Tuning a nanobody against a TubC docking domain

The starting design was a 126-residue nanobody, resting mainly through CDR3 and CDR1 on a largely helical face of its target, the TubC N-terminal docking domain-containing protein from a Bacillota bacterium. All structures and binding effects described here were computed, and none was measured.

Target sequence: MVQLNAEDIIRGLKRLKSLAKQDILISSRAPDPELWLKTATARKEKYEALITLVEEHGVQRAYQIALDDYASLVALVPPDSDGSLTYAKGEEQALEIFFKTLGLNGDTLQDARSNRVEVGGA

Starting nanobody: QVQLVESGGGLVQAGGSLRLSCAVSGRTLYSSVIGWFRQAPGKEREFVATIDWSTGTTLYADSVKGRFTISRDTAKNMVFLQMNSLKIEDTALYYCAVSLMSPGYKSSEEDYFIYWGQGTQVTVSS

Predicted structure:
């Protein structure tokens, strides 16, 4: 279980949202503009949702809800005639990046805790 | 900006019917669950019904099964709650809410719902 500062997580999510908004703005220049636009839009919207969840329920509850959401994205239904499969890929990207952010923050907190233990026991 | 606008509330006699509407704007609903929650005075907000936007799968609170029907219009980005056989106990402020997380088996949990409307009042009189 990862224990992280909510303010740090929200700041990271806001940066990720800003990067997704940039990807939306430049999507017309991408090799596949419709794919880029739809996936970047899905990432932006997922980061907005995650910010709200962290603000309202804290990091641990937001993480639990994000895991449930991620598990629900496993089922892919072809063909992608309405763009829902492409959107789901963007959602998956956002959740995977969020989990990596939590892991990196968890590793940082773990290092700080290890230093405290070494002072006491070393 | 995501907006949810409820309408259709009002005063109705017990045994009567009302149809609530929720218009959702400002985003796509591909992986969304949309639901109705209600809060009576002095009580905690409670789950009423949800619909999975993509599949149309519905879930109902036991207290409303057989009386309420949730439905959607994917072309208009709207969700509806048909309320029949209304009881005094159904008196509450009714909220439309959207979950951008697709919780599957946990779609009745309020924490999964991120965007909320202001609510529409339903008052059932004897």
């Amino acid at each position: 279980m990862v224990q992280l500062n909510a303010e740090d997580i929200i700041r990271g999510l806001k940066r990720l949202k800003s990067l997704a908004k940039q990807d939306i703005l430049i999507s017309s220049r991408a090799p596949d503009p419709e794919l880029w636009l739809k996936t970047a839009t899905a990432r932006k919207e997922k980061y907005e949702a995650l910010i709200t969840l962290v603000e309202e329920h804290g990091v641990q509850r937001a993480y639990q809800i994000a895991l449930d959401d991620y598990a629900s994205l496993v089922a892919l239904v072809p063909p992608d005639s309405d763009g829902s499969l492409t959107y789901a890929k963007g959602e998956e990207q956002a959740l995977e990046i969020f989990f990596k952010t939590l892991g990196l923050n968890g590793d940082t907190l773990q290092d700080a805790r290890s230093n405290r233990v070494e002072v006491g026991g070393a | 900006q995501v907006q949810l606008v409820e309408s259709g509330g009002g005063l109705v006699q017990a045994g009567g019917s009302l149809r609530l509407s929720c218009a959702v704007s400002g985003r796509t609903l591909y992986s969304s669950v949309i639901g109705w929650f209600r809060q009576a005075p002095g009580k905690e907000r409670e789950f009423v019904a949800t619909i999975d936007w993509s599949t149309g799968t519905t879930l109902y609170a036991d207290s409303v099964k057989g009386r309420f029907t949730i439905s959607r219009d994917t072309a208009k980005n709207m969700v509806f709650l048909q309320m029949n056989s209304l009881k005094i106990e159904d008196t509450a402020l009714y909220y439309c809410a959207v979950s951008l997380m697709s919780p599957g088996y946990k779609s009745s949990e309020e924490d999964y719902f991120i965007y909320w409307g202001q609510g529409t009042q339903v008052t059932v009189s004897s």

Numbering runs sequentially along each chain and follows no antibody scheme. In CDR3, L100, M101, Y112 and I114 lay against target residues including A49, L53 and I65, while K106 paired with target D68, and E109 and D111 with target R61. In CDR1, R27 formed a salt bridge with target E45, Y30 lay on target S84 and Y87, and S31 hydrogen-bonded to target E91. Each round mutated the best design so far, the template, and was compared with it.

Round 1 introduced L100F in CDR3, which was predicted to bind better. The leucine had made a backbone hydrogen bond to target K46 and packed only against A49. Phenylalanine kept both and also reached the side of K46, along with L50, L53, I65, A66, D69 and L95. The larger ring probably filled a mostly hydrophobic pocket between helices that leucine had left partly empty. This design became the template.

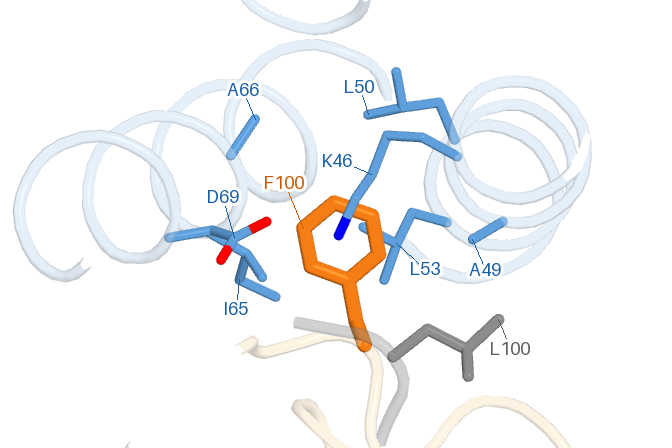
L100F, with the old side chain in gray, the new one in orange and target K46, A49, L50, L53, I65, A66 and D69 in blue. The close-ups each come from a single predicted structure, whose polar contacts are dashed; the text goes by what most predictions agree on, which may be fewer bonds.

Round 2 tried T28I in CDR1, and the result was expected to be a much weaker binder. Threonine had packed on target Y87, with its backbone hydrogen-bonded to E45. Isoleucine trades the hydroxyl for more hydrocarbon, which may sit poorly beside a glutamate, but the mutant could not be placed reliably on the target, so the cause remained uncertain. The mutation was dropped.

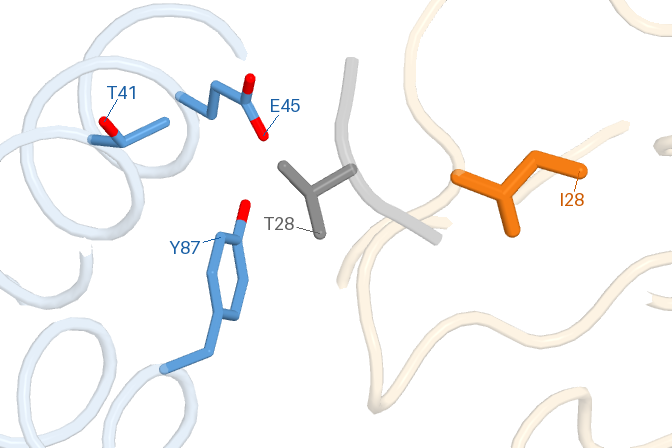
T28I beside target T41, E45 and Y87.

Y30E, also in CDR1, came in round 3 and was predicted to be helpful. The tyrosine had hydrogen-bonded to the backbone of target D82 and packed on D82, G83, S84 and Y87, whereas glutamate only grazed K38 and Y87. Elsewhere, binder S31 settled against Y87 and S102 gained a hydrogen bond to target E91. A negative charge near K38 and better seating of these serines may have outweighed the lost packing. E30 was carried forward.

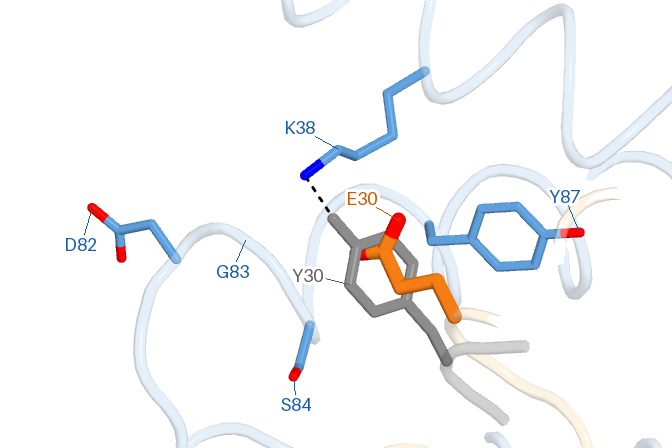
Y30E with target K38, D82, G83, S84 and Y87.

Round 4 combined S54R/M101I/P103S, giving what was expected to be a stronger binder. In CDR2, arginine reached target L76, where serine had made no lasting contact. In CDR3, isoleucine kept methionine's packing on target D68 and D69 and added I65, while position 103 brushed S72 and L76 both before and after. Binder E30 now packed on Y87 as S31 let go of it, and D111 gained a backbone hydrogen bond to target H57. The credit could not be divided, and all three mutations entered the template.

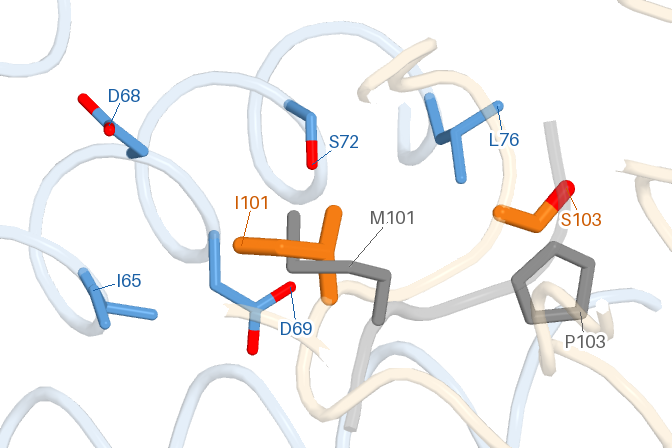
M101I and P103S with target I65, D68, D69, S72 and L76.

In round 5, F100P was predicted to bind worse. Proline retained the backbone bond to target K46, but its packing shrank to A49. The pose shifted: binder I101 and Y105 left target D68, and S102 lost E91. New contacts from R27 and I114 apparently could not make up for the emptied pocket, so F100 stayed.

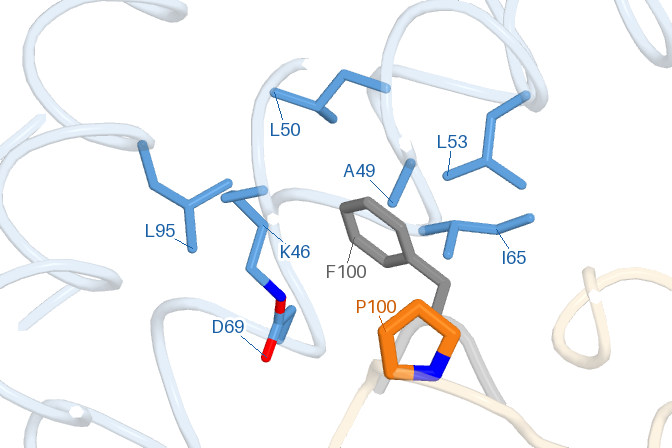
F100P among target K46, A49, L50, L53, I65, D69 and L95.

The CDR3 mutation S107D, in round 6, was predicted to be harmless but no improvement. Neither serine nor aspartate engaged the target consistently, which probably explains why the added charge mattered so little. Binder I101 slipped off target I65 without evident cost. The template was unchanged.

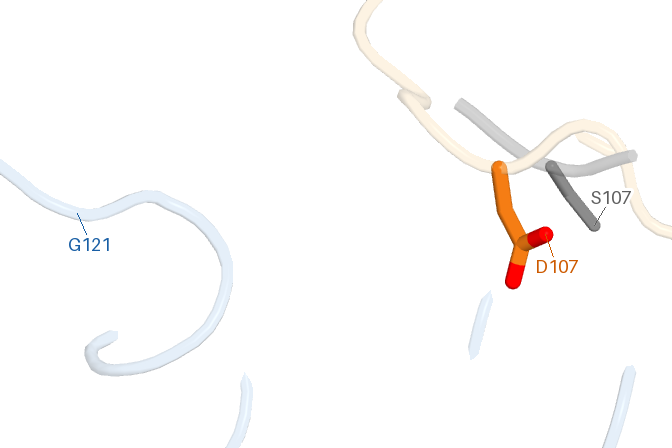
S107D and target G121.

Round 7 made I101V, which was expected to bind about as well as the template. The shorter valine kept target D69 but lost I65 and D68, while binder I114 picked up L53. The full reach of isoleucine therefore seemed dispensable, though with nothing gained, I101 was retained.

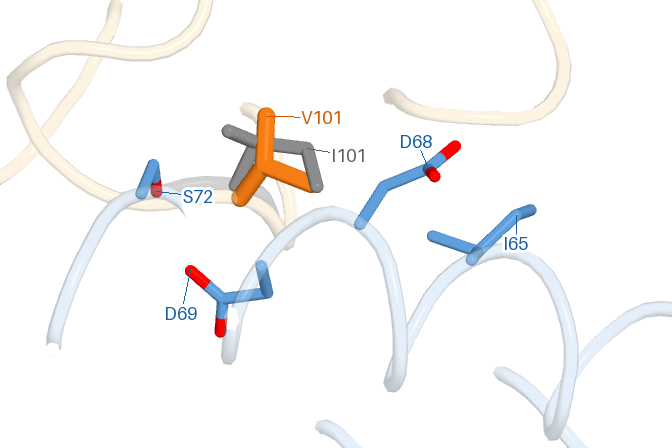
I101V with target I65, D68, D69 and S72.

D111L, the CDR3 mutation of round 8, was predicted to be harmful. Aspartate had formed a salt bridge with target R61, packed on H57 and bonded to it through the backbone. Leucine held none of this. Binder E109 also lost its bridge to R61, and Y105 left D68 and S72, although I114 gained L53. Removing the charge appeared to loosen this whole side of the loop, and the mutation was discarded.

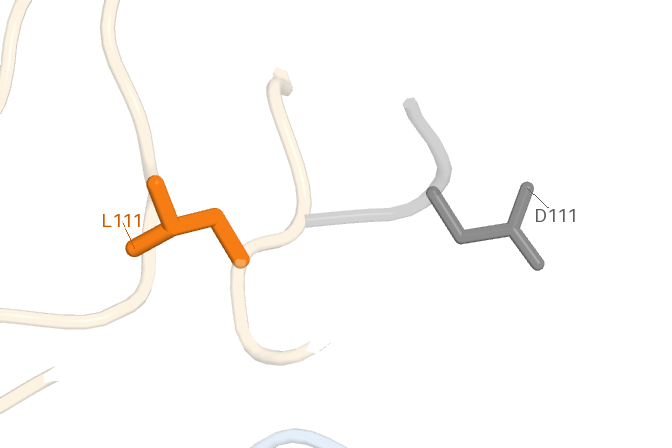
D111L, with the old binder laid onto the new pose and no target residue near enough to draw.

Round 9 tested R27N in CDR1, and this variant was predicted to bind worse. In the template, arginine only skimmed target E45 and Y87, and asparagine skimmed E45 alone. Small gains and losses were scattered across CDR3. These contacts did not explain the result well, though a positive charge near E45 may help even without a steady salt bridge. R27 was kept.

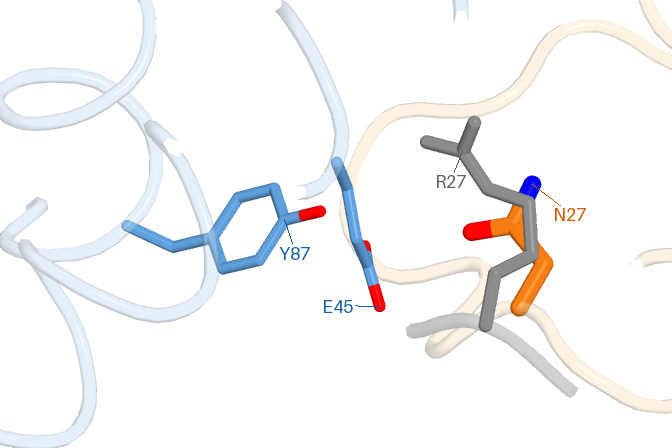
R27N near target E45 and Y87.

Round 10 brought E30Y/S31T/F100L, a combination expected to be a weaker binder. Tyrosine replaced the salt bridge that E30 by now made with target K38 with a hydrogen bond, and packed on D82, S84 and Y87. Threonine preserved the bond to E91, while leucine packed only on A49 and lost the backbone bond to K46. Binder R27 and R54 gained hydrogen bonds to the target backbone, and S102 and D111 each lost a bond. Undoing two earlier improvements was the likely cause, but the effect of S31T could not be separated. None was adopted.

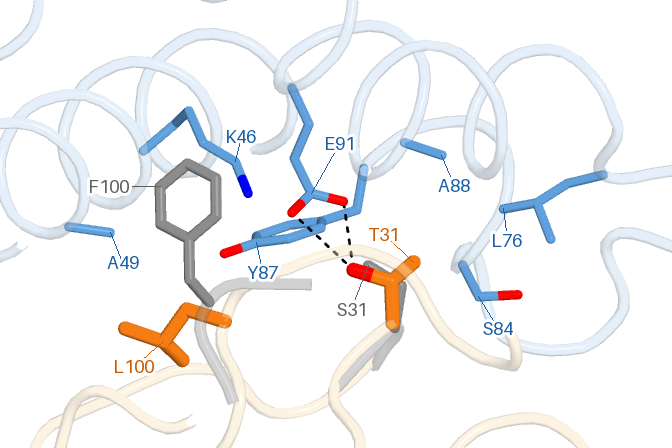
F100L and S31T with target K46, A49, L76, S84, Y87, A88 and E91.

In round 11, T28L was predicted to be harmful. Leucine kept the backbone bond to target E45 and the packing on Y87, but could not supply the side-chain hydrogen bond that threonine made to E45 in this template. Added contacts from binder R27 and S31 to Y87 did not rescue it. Together with T28I, this suggested that a purely hydrocarbon side chain suits the site poorly. T28 remained.

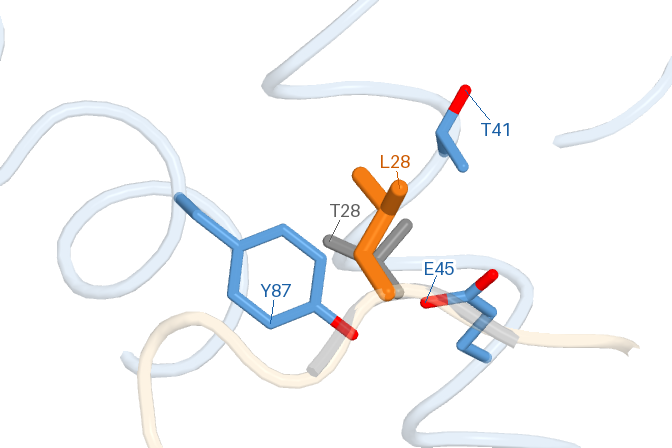
T28L beside target T41, E45 and Y87.

Round 12 made S102V in CDR3, and the mutant was predicted to bind worse. Serine had packed on target L73 and used its hydroxyl to bond with D69 and E91. Valine kept the backbone bond to D69 and extended the packing to S72 and L76, but lost both side-chain bonds; binder I101 and D111 also lost contacts. Extra packing was probably poor compensation for depriving two carboxylates of a donor, and serine was retained.

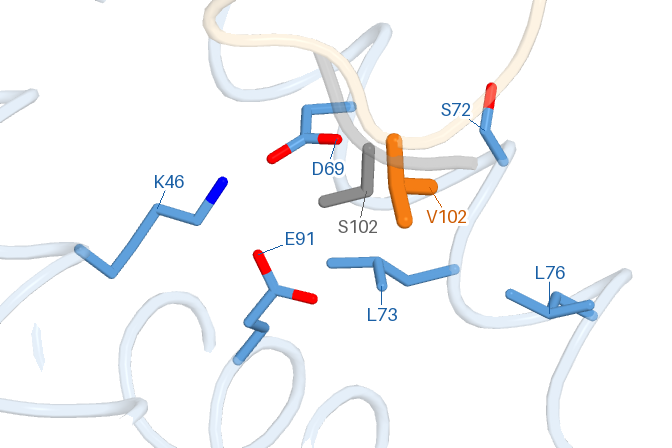
S102V with target K46, D69, S72, L73, L76 and E91.

With D111E in round 13, predicted binding was essentially unchanged. Glutamate stopped packing on target H57 but preserved the backbone bond to it and the salt bridge with R61. Set against D111L, this suggested that charge mattered more here than side-chain length. The template kept its aspartate.

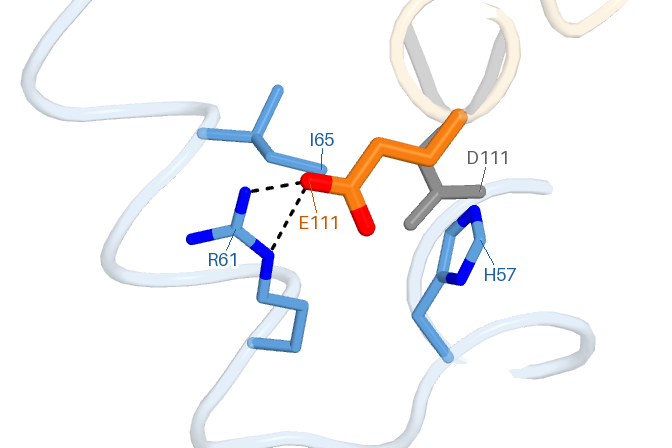
D111E with target H57, R61 and I65.

Round 14 joined F100L/G104L/Y105N, all in CDR3, and the design was expected to be a far weaker binder. L100 held only target K46. L104 made no stable contact where glycine had grazed S72, and N105 gave up tyrosine's packing on D68 and S72. Binder S102 also lost both hydrogen bonds to D69. The emptier pocket probably contributed, and replacing glycine may have strained the loop, but no one mutation could be blamed. The set was rejected.

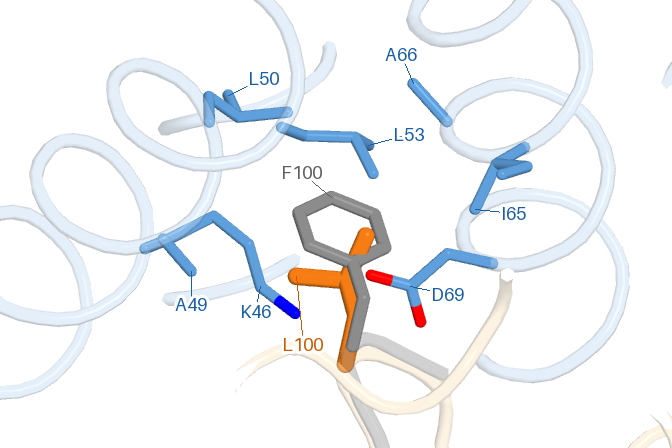
F100L among target K46, A49, L50, L53, I65, A66 and D69.

In round 15, T28H/Y105H/E109K was predicted to be neutral overall. H28 kept both hydrogen bonds to target E45 and packed on T41, E45 and Y87, consistent with a preference for a polar donor there. H105 held S72 but lost D68, and K109 gave up the salt bridge with R61. Binder S102 also lost its bond to E91. Gains and losses may have cancelled, so none of these mutations was shown to be harmless alone. The template stood.

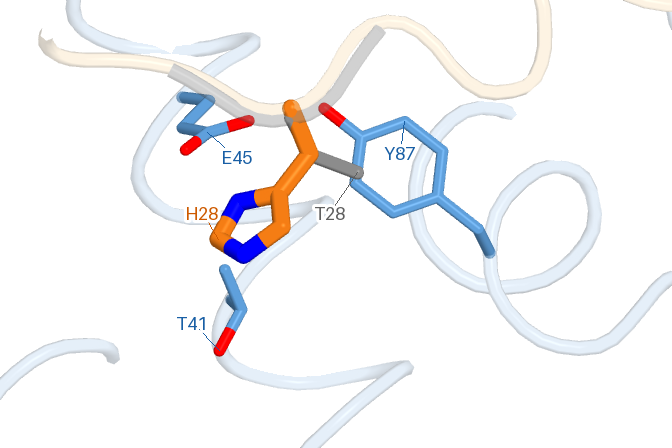
T28H beside target T41, E45 and Y87.

The best design was therefore the one from round 4, carrying Y30E/S54R/L100F/M101I/P103S. It was predicted to bind far better than the starting nanobody, with a confidently modelled interface.

Final nanobody: QVQLVESGGGLVQAGGSLRLSCAVSGRTLESSVIGWFRQAPGKEREFVATIDWRTGTTLYADSVKGRFTISRDTAKNMVFLQMNSLKIEDTALYYCAVSFISSGYKSSEEDYFIYWGQGTQVTVSS

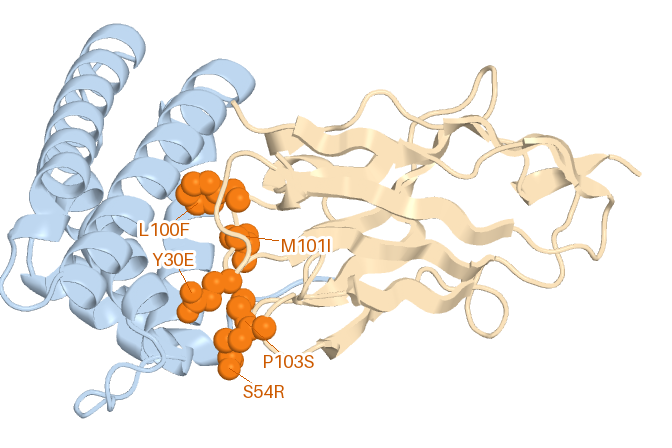
The whole final complex, with the target in pale blue, the binder in pale orange and side chains that differ from the start as orange spheres.

Against this target, the predictions favored a large aromatic side chain at binder position 100, filling the pocket lined by target A49, L50, L53, I65 and A66. Around it they favored polar partners for the target's charges: a small hydroxyl at 102 for D69 and E91, either acid at 111 for R61, a hydrogen-bond donor at 28 for E45, glutamate at 30 near K38 and, for less clear reasons, arginine at 27. Position 101 accepted isoleucine or valine, and 107 tolerated aspartate. R54 and S103 belonged to the best design but were never tested singly. The changes to avoid were smaller side chains at 100, hydrocarbon replacements at 28, 102 or 111 and, more tentatively, altering G104 and Y105 together.